# A nanobody against a Priestia sigma-70 region 2 protein

The target is an RNA polymerase sigma-70 region 2 domain-containing protein from Priestia, and the sequence used may be just one domain of it. The binder is a nanobody (VHH), numbered sequentially along its chain rather than by an antibody scheme. All structures and effects on binding described here come from computation, not experiment.

Target sequence: MNNDLLLIQEIKIRKKEALHQLYNRYELLLYRLVYSAVKDPHACESILTELFKEIWHSPDLLVKERTLSLSLCKQCVKNIKKHIQNSERISS

Starting design: QVQLVESGGGLVQPGRSLRLSCAASGYISGFLKAAWYRQAPGKQRELVASIIVLDSTEYADSVKGRFTISRDNGKNTVYLQMNSLKPEDTAVYYCNVGLGNYWGQGTQVTVSS

Modelled complex:
């Protein structure tokens, strides 16, 4: 049975296939979250690209909350907020 | 925005190879995911291959070992190398990049038995 704990463990031992499976499992949830806040497909792509690079470099992000989905969403929200703040400073 | 043009399809004999290309216009640098889908008449569209950031790849079981997805970000192009083609591979092949919002027009691949 494939589960979130197995994905996290495989990412920690540097299996890129597990990063791919994480993306596949959560892509719709994360896209809906980012798009609801940003409304720009290019920005969504950039925010999610950075999220998955962060996860690869710091897999401990995946275990910060009670569930994997909550850990992903929390980090995603942090990245959304950073994007909005940078956009407001630059474009004002 | 981003427009995608697939090419490289055609009619080939079983056992032969084709290389599909998907050229993107506009900005695609840093796309999280690119993928090839296919749809045979009367069937649902199915994922054939995908590639995500850091070049991790995934393949449908039916094409593993025969098909290879790759990309060249410098040319804004995604490729599908299709070897050992079978009649069952006959379908329209679609390129998809980004988070499902950018699709090509499709290119027909026909493998005659």
């Amino acid at each position: 049975m494939n589960n979130d704990l197995l994905l996290i463990q495989e990412i920690k031992i540097r299996k890129k296939e597990a990063l791919h499976q994480l993306y596949n499992r959560y892509e719709l949830l994360l896209y809906r979250l980012v798009y609801s806040a940003v409304k720009d497909p290019h920005a969504c792509e950039s925010i999610l690209t950075e999220l998955f690079k962060e996860i690869w470099h710091s897999p401990d992000l995946l275990v910060k909350e009670r569930t994997l989905s909550l850990s992903l969403c929390k980090q995603c929200v942090k990245n959304i907020k950073k994007h909005i703040q940078n956009s407001e400073r630059i474009s004002s | 925005q981003v427009q995608l043009v697939e090419s490289g399809g055609g009619l080939v004999q079983p056992g032969r190879s084709l290389r599909l290309s998907c050229a993107a216009s506009g900005y695609i640098s840093g796309f999280l995911k690119a993928a090839w889908y296919r749809q045979a008449p009367g069937k649902q569209r199915e994922l054939v291959a995908s590639i995500i950031v850091l070049d991790s790849t995934e393949y449908a079981d039916s094409v593993k070992g025969r098909f290879t997805i790759s990309r060249d970000n410098g040319k804004n192009t995604v490729y599908l190398q299709m070897n050992s083609l079978k009649p069952e591979d006959t379908a329209v092949y679609y390129c998809n990049v980004g988070l499902g919002n950018y699709w090509g027009q499709g290119t027909q691949v026909t493998v005659s038995s």

The nanobody sits against the target's helices. From CDR1, L32 lies against target Y23, L48 and T49, while its backbone hydrogen-bonds to target E45. CDR2 covers the surface around target K16, L19 and H20 and reaches target K53 and W56. From CDR3, L99 meets target Y23, Y31 and E45. Each mutant is made from the current lead, initially this design, and compared with it.

## 1. L99->F

Binder L99, in CDR3, rests against target Y23, Y31 and E45. With phenylalanine here, predicted binding is about the same, and the starting design remains the lead. The ring keeps target Y31 but trades Y23 and E45 for E27 and L28, while binder Y27 picks up target H42. The gains and losses may simply cancel.

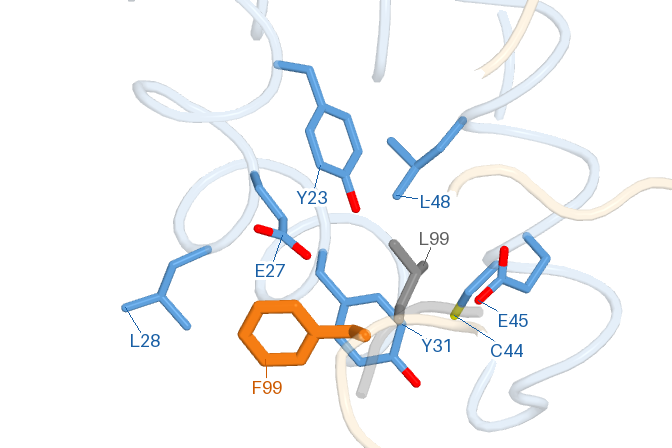
L99->F near target Y23, E27, L28, Y31 and E45, with the old side chain gray, the new one orange and target residues blue. In every panel, a dashed line is a polar contact in that particular model; the text follows the consensus of the predictions, so the two can differ.

## 2. L99->M

The same binder leucine now becomes flexible methionine. Again there is no real change in predicted binding, and the lead stands. M99 touches target Y23, E27 and Y31 and makes a backbone hydrogen bond to E45, and the backbone of binder Y27 bonds to target H42. The site seems to accept nonpolar side chains of several shapes.

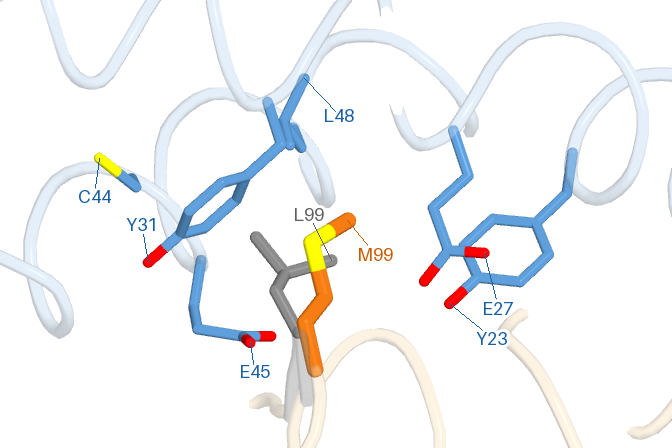
L99->M with target Y23, E27, Y31 and E45.

## 3. K33->M

Binder K33, in CDR1, lies against target Y23. Methionine leaves predicted binding essentially level and is not retained. It meets the same tyrosine, and binder Y27 gains contact with target H42. Lysine probably contributes through its hydrocarbon stem, which methionine can imitate without the charge.

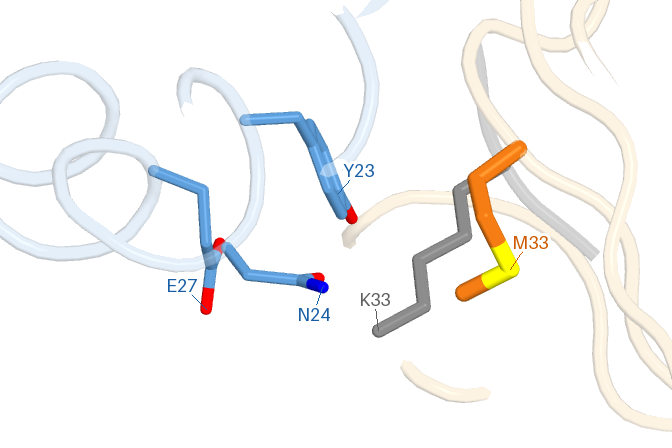
K33->M beside target Y23, N24 and E27.

## 4. G30->N and E58->N

Binder G30, in CDR1, only grazes target E45 and T49. Binder E58, in CDR2, rests on target H20 and hydrogen-bonds to N24. Predicted binding is weaker for the double mutant, which is set aside. No reliable pose emerges. A shorter residue 58 might fail to reach target N24, or position 30 might need glycine's flexibility, but the effects cannot be separated.

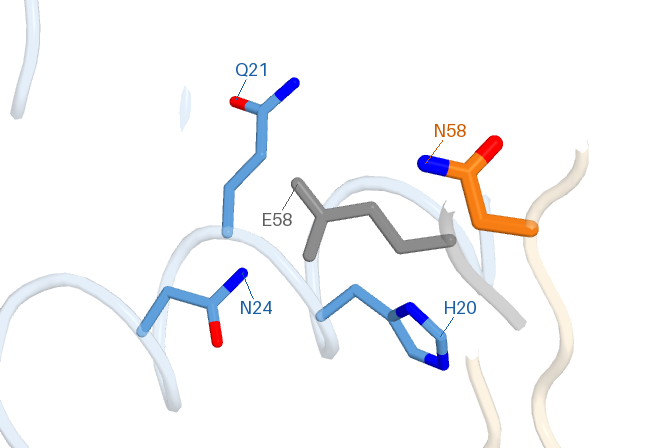
E58->N near target H20, Q21 and N24.

## 5. I51->W and L99->F

Binder I51, in CDR2, makes only marginal contact with target H20, while L99 meets target Y23, Y31 and E45. This pair gives weaker predicted binding and is dropped. Its placement on the target is uncertain. Since L99->F alone was neutral, suspicion falls on the tryptophan, whose bulk may disturb CDR2 alone or in combination with F99.

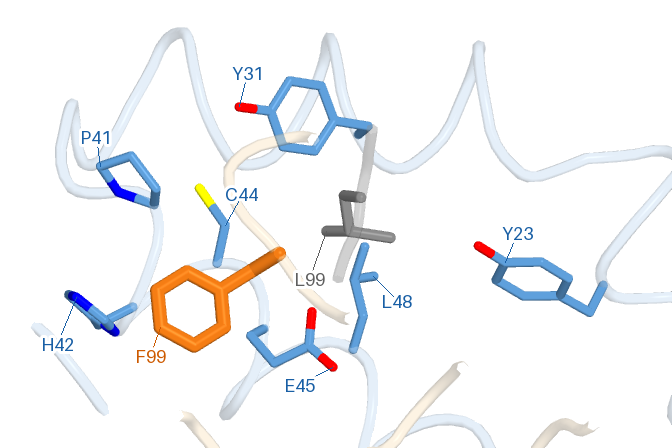
L99->F, with the mutant laid onto the earlier design's pose, near target Y23, Y31, E45 and L48.

## 6. I52->L

Binder I52, in CDR2, nestles against target L19, H20 and Y23. Leucine makes predicted binding stronger, and this mutant becomes the current lead. L52 touches the same residues, and binder S56 even loses its hydrogen bond to the backbone of target K16, so the contacts do not explain the gain. Moving the side chain's branch one carbon outward may give a closer fit.

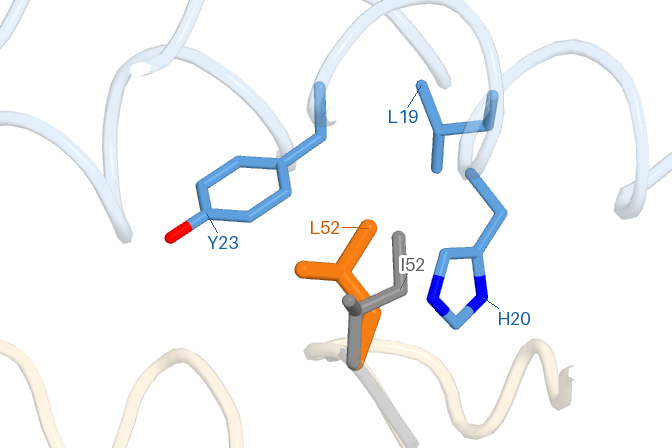
I52->L against target L19, H20 and Y23.

## 7. L54->P

In the current lead, binder L54 of CDR2 touches target K53 and W56, and its backbone hydrogen-bonds to target K16. With proline, predicted binding weakens, so leucine stays. P54 keeps only the W56 contact, although binder S56 regains its bond to the target K16 backbone. Proline has less reach and restricts the backbone, which plausibly accounts for both losses at position 54.

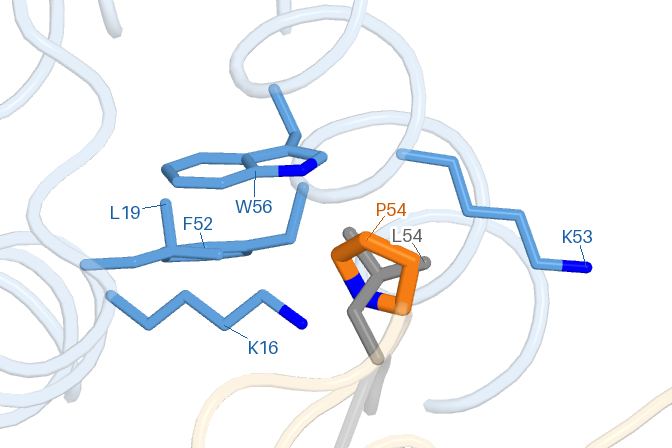
L54->P among target K16, L19, K53 and W56.

## 8. G100->P

Binder G100, in CDR3, has no consistent contact with the target. Predicted binding hardly moves when it becomes proline, and the lead is unchanged. P100 reaches target P41, but binder L99 loses target E45, so one contact may offset the other.

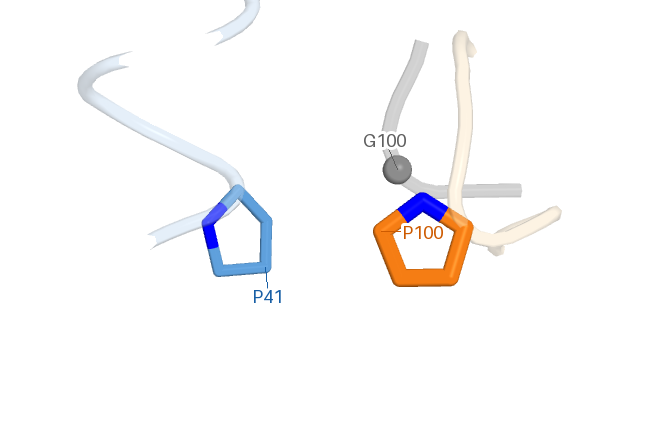
G100->P near target P41, with the old binder laid onto the new pose.

## 9. T57->A

Binder T57, in CDR2, just brushes target H20. The alanine mutant has weaker predicted binding and is discarded. A57 brushes H20 too, but binder S50 loses its hydrogen bond to that histidine and binder L32 loses target T49, while binder S56 recovers its bond to the target K16 backbone. Threonine favors extended strands and may help by holding its neighbors in position.

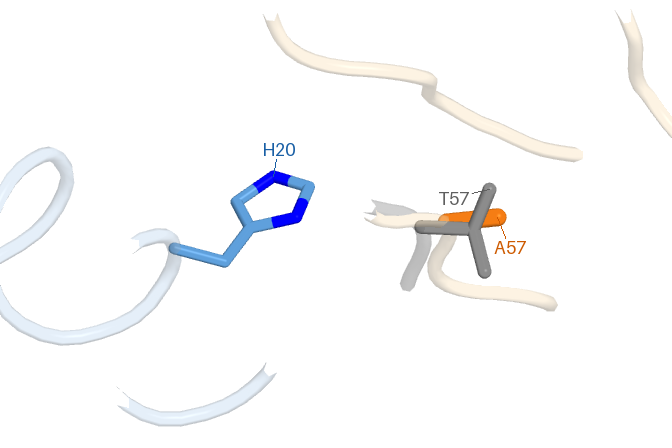
T57->A beside target H20.

## 10. L99->Q

Binder L99 touches target Y31 and E45 in the current lead. Glutamine yields weaker predicted binding and is not kept. It retains only the Y31 contact. Together with the neutral phenylalanine and methionine mutants, this suggests that nonpolar character matters more here than exact shape.

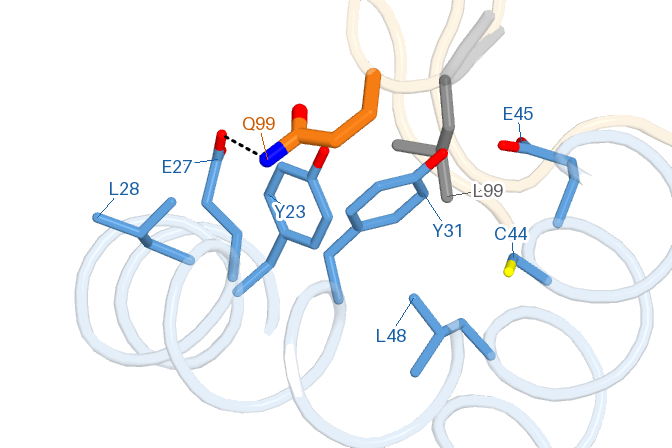
L99->Q near target Y23, Y31, E45 and L48.

## 11. V53->E and S56->L

Both positions are in the binder's CDR2. V53 lies against target T49 and K53, while S56 fits against target K16 and H20, hydrogen-bonding to H20 through both backbone and side chain. Predicted binding is much weaker, and the lead stands. The mutant cannot be placed with confidence. Leucine may crowd the space at 56, or glutamate may sit poorly where valine made nonpolar contact, but neither is tested alone.

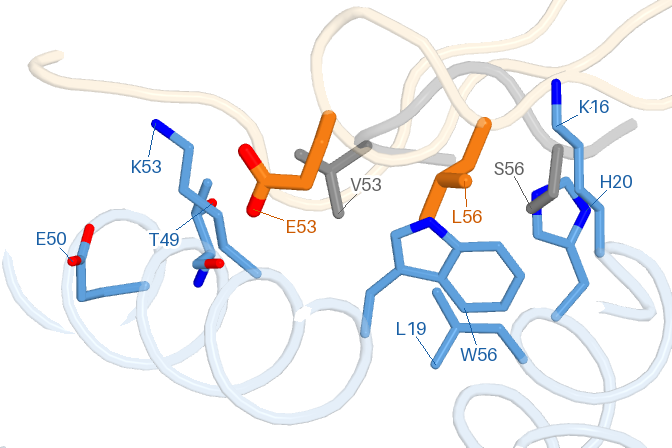
S56->L and V53->E with target K16, H20, T49, E50 and K53.

## 12. S56->Q

Binder S56, set against target K16 and H20, is now replaced by itself. Glutamine also leads to much weaker predicted binding and is rejected. No dependable pose is found. Since glutamine can still form hydrogen bonds, its size is the likelier problem, which would also fit the preceding leucine mutant.

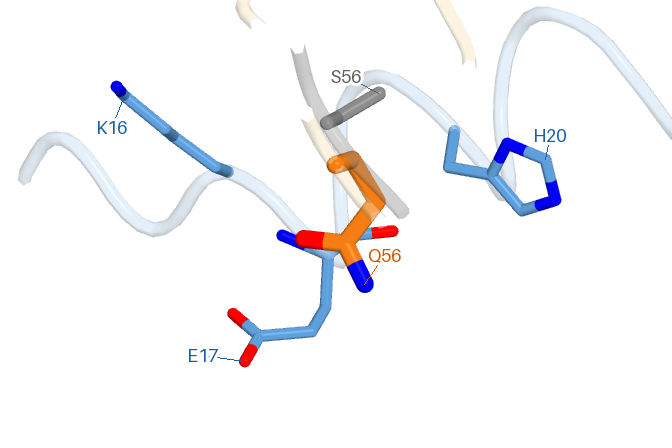
S56->Q near target K16, E17 and H20.

## 13. S50->V

Binder S50, in CDR2, hydrogen-bonds to target H20. Weaker predicted binding follows the substitution, so serine remains. V50 only skims the histidine and has no hydroxyl to offer it. The lost bond is the probable cause, and the same bond disappeared with T57->A.

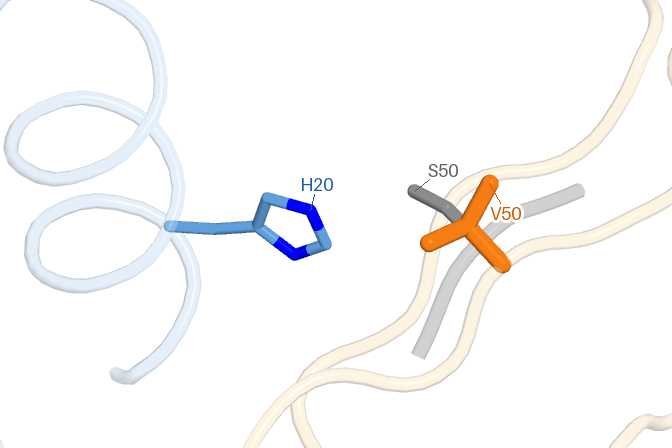
S50->V beside target H20.

## 14. L32->E

Binder L32 sits among target Y23, E45, L48 and T49, with a backbone hydrogen bond to E45. With glutamate, predicted binding is far weaker, and the mutant is set aside. Its pose is unresolved. A carboxylate would probably be costly to bury in this largely nonpolar patch, especially beside the negative charge of target E45.

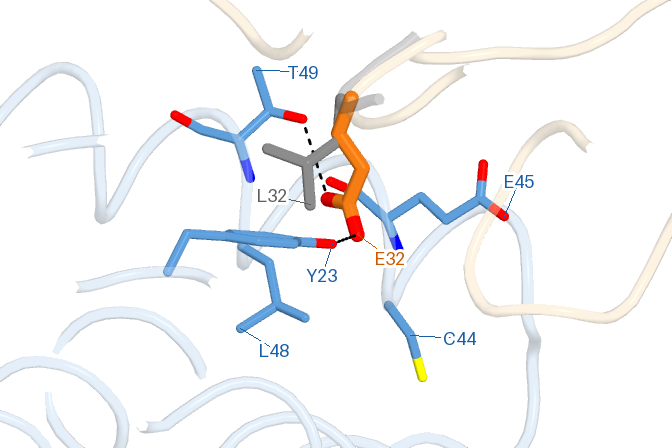
L32->E among target Y23, E45, L48 and T49.

## 15. Y27->R and E58->I

Binder Y27, in CDR1, has no stable target contact in the current lead, whereas binder E58 touches target H20 and bonds to N24. Together the substitutions weaken predicted binding, and neither is kept. R27 makes a backbone hydrogen bond to target H42, and I58 still touches H20 but cannot bond to N24. That loss is a plausible cause, though the arginine may contribute.

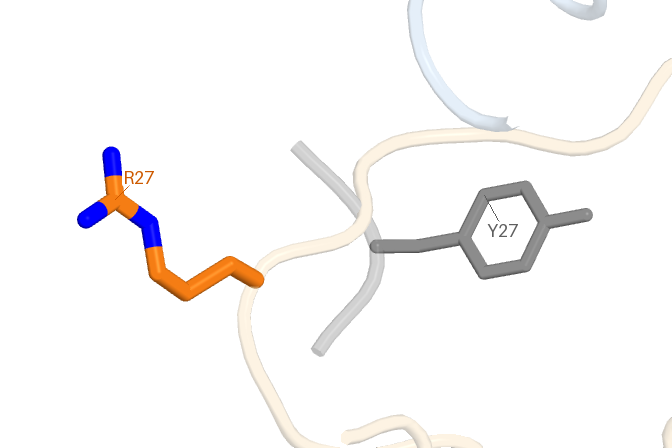
Y27->R, with the old binder laid onto the new pose and no target residue close enough to be drawn.

## 16. L32->F

Binder L32, lying against target Y23, E45, L48 and T49, now becomes aromatic. Predicted binding is stronger, and the mutant takes over as lead, carrying both L52 and F32. The phenylalanine preserves leucine's contacts and backbone bond and also reaches target F52. Elsewhere, binder V53 meets target F52, binder L54 meets target L19, and binder S56 again bonds to the target K16 backbone. The larger ring appears to fill the nonpolar patch more completely and may help seat CDR2.

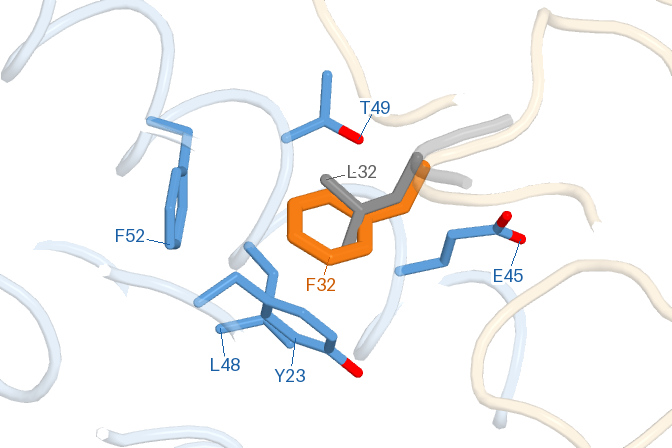
L32->F among target Y23, E45, L48, T49 and F52.

## 17. S56->G and N101->Q

Binder S56 lies against target K16 and H20 and hydrogen-bonds to both. Binder N101, in CDR3, is only in glancing contact with target P41. The pair gives stronger predicted binding, and both substitutions pass into the new lead.

G56 merely grazes target K16, E17 and H20, and Q101 remains marginal at P41. Binder L52 gains target F52, while binder V53 loses target F52 and K53 and binder Y27 loses target H42. These contacts offer no clear explanation. Glycine might relieve crowding, consistent with the results for larger residues at 56, but neither substitution can be credited alone.

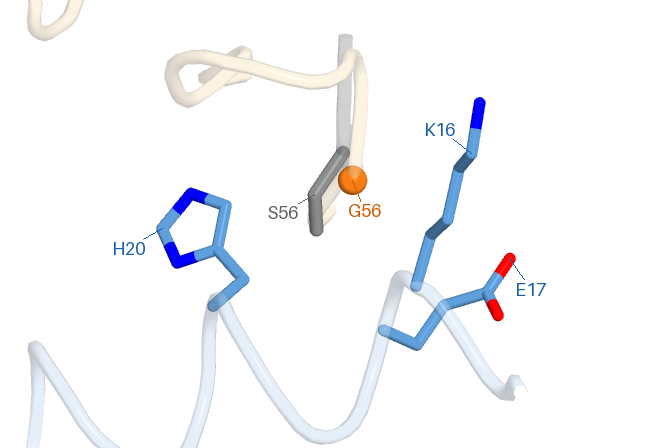
S56->G near target K16, E17 and H20.

## 18. K33->Y and E58->I

Binder K33 rests on target Y23, and binder E58 touches target H20 and bonds to N24. Predicted binding is much weaker for this mutant, and the lead holds. No trustworthy pose is available. Tyrosine may be too bulky where slender methionine was tolerated, and isoleucine cannot make the N24 bond. Every mutant lacking E58 has weaker predicted binding, but each also carries a second substitution.

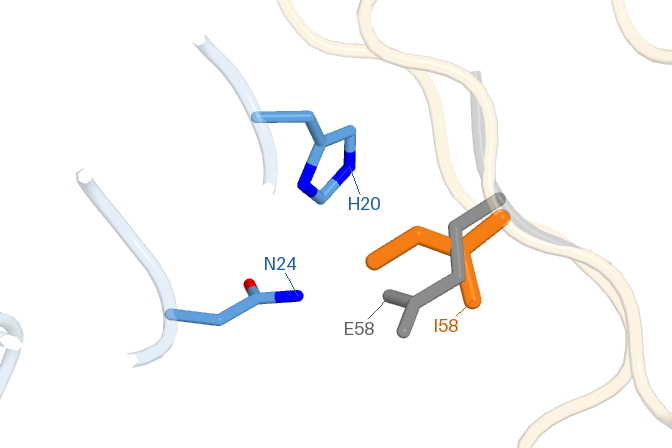
E58->I, with the mutant laid onto the earlier design's pose, near target H20 and N24.

## The final design

The best design overall is mutant 17, which combines L32->F, I52->L, S56->G and N101->Q. Its predicted binding is much stronger than that of the starting design, although the modelled interface is only moderately certain.

Final sequence: QVQLVESGGGLVQPGRSLRLSCAASGYISGFFKAAWYRQAPGKQRELVASILVLDGTEYADSVKGRFTISRDNGKNTVYLQMNSLKPEDTAVYYCNVGLGQYWGQGTQVTVSS

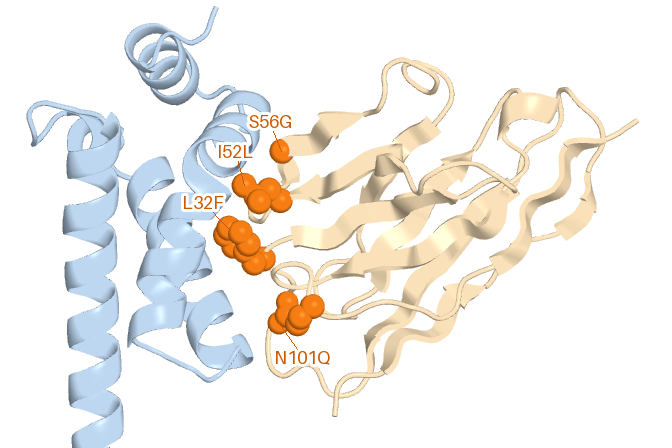
The whole final complex, with the target pale blue, the binder pale orange and side chains that differ from the start as orange spheres.

## What this target wants from a binder

The predictions favor nonpolar side chains fitted to the helical surface formed by target L19, Y23, L48 and F52. Phenylalanine is preferred at binder position 32 and leucine at 52, and both reach target F52 in the final model. Binder L54 extends the interface to target K53 and W56 while bonding to K16 through its backbone. Binder position 99, which finally lies against target C44, E45 and L48, accepts leucine, methionine or phenylalanine. Binder position 33 takes lysine or methionine against target Y23.

Around target H20, the predictions favor small or polar binder residues: serine at 50 for its hydrogen bond, glycine or serine at 56, and threonine at 57. Glutamate at binder position 58, bonded to target N24, also seems worth keeping, though that evidence comes only from double mutants. Binder Y27 bonds to target E45 in the final model, but its contacts shift between designs and deserve less weight.

On the binder, the predictions argue against negative charge at 32, valine at 50, proline at 54, long side chains at 56, alanine at 57 and glutamine at 99. More tentatively, they also disfavor bulky aromatic residues at 33 and 51.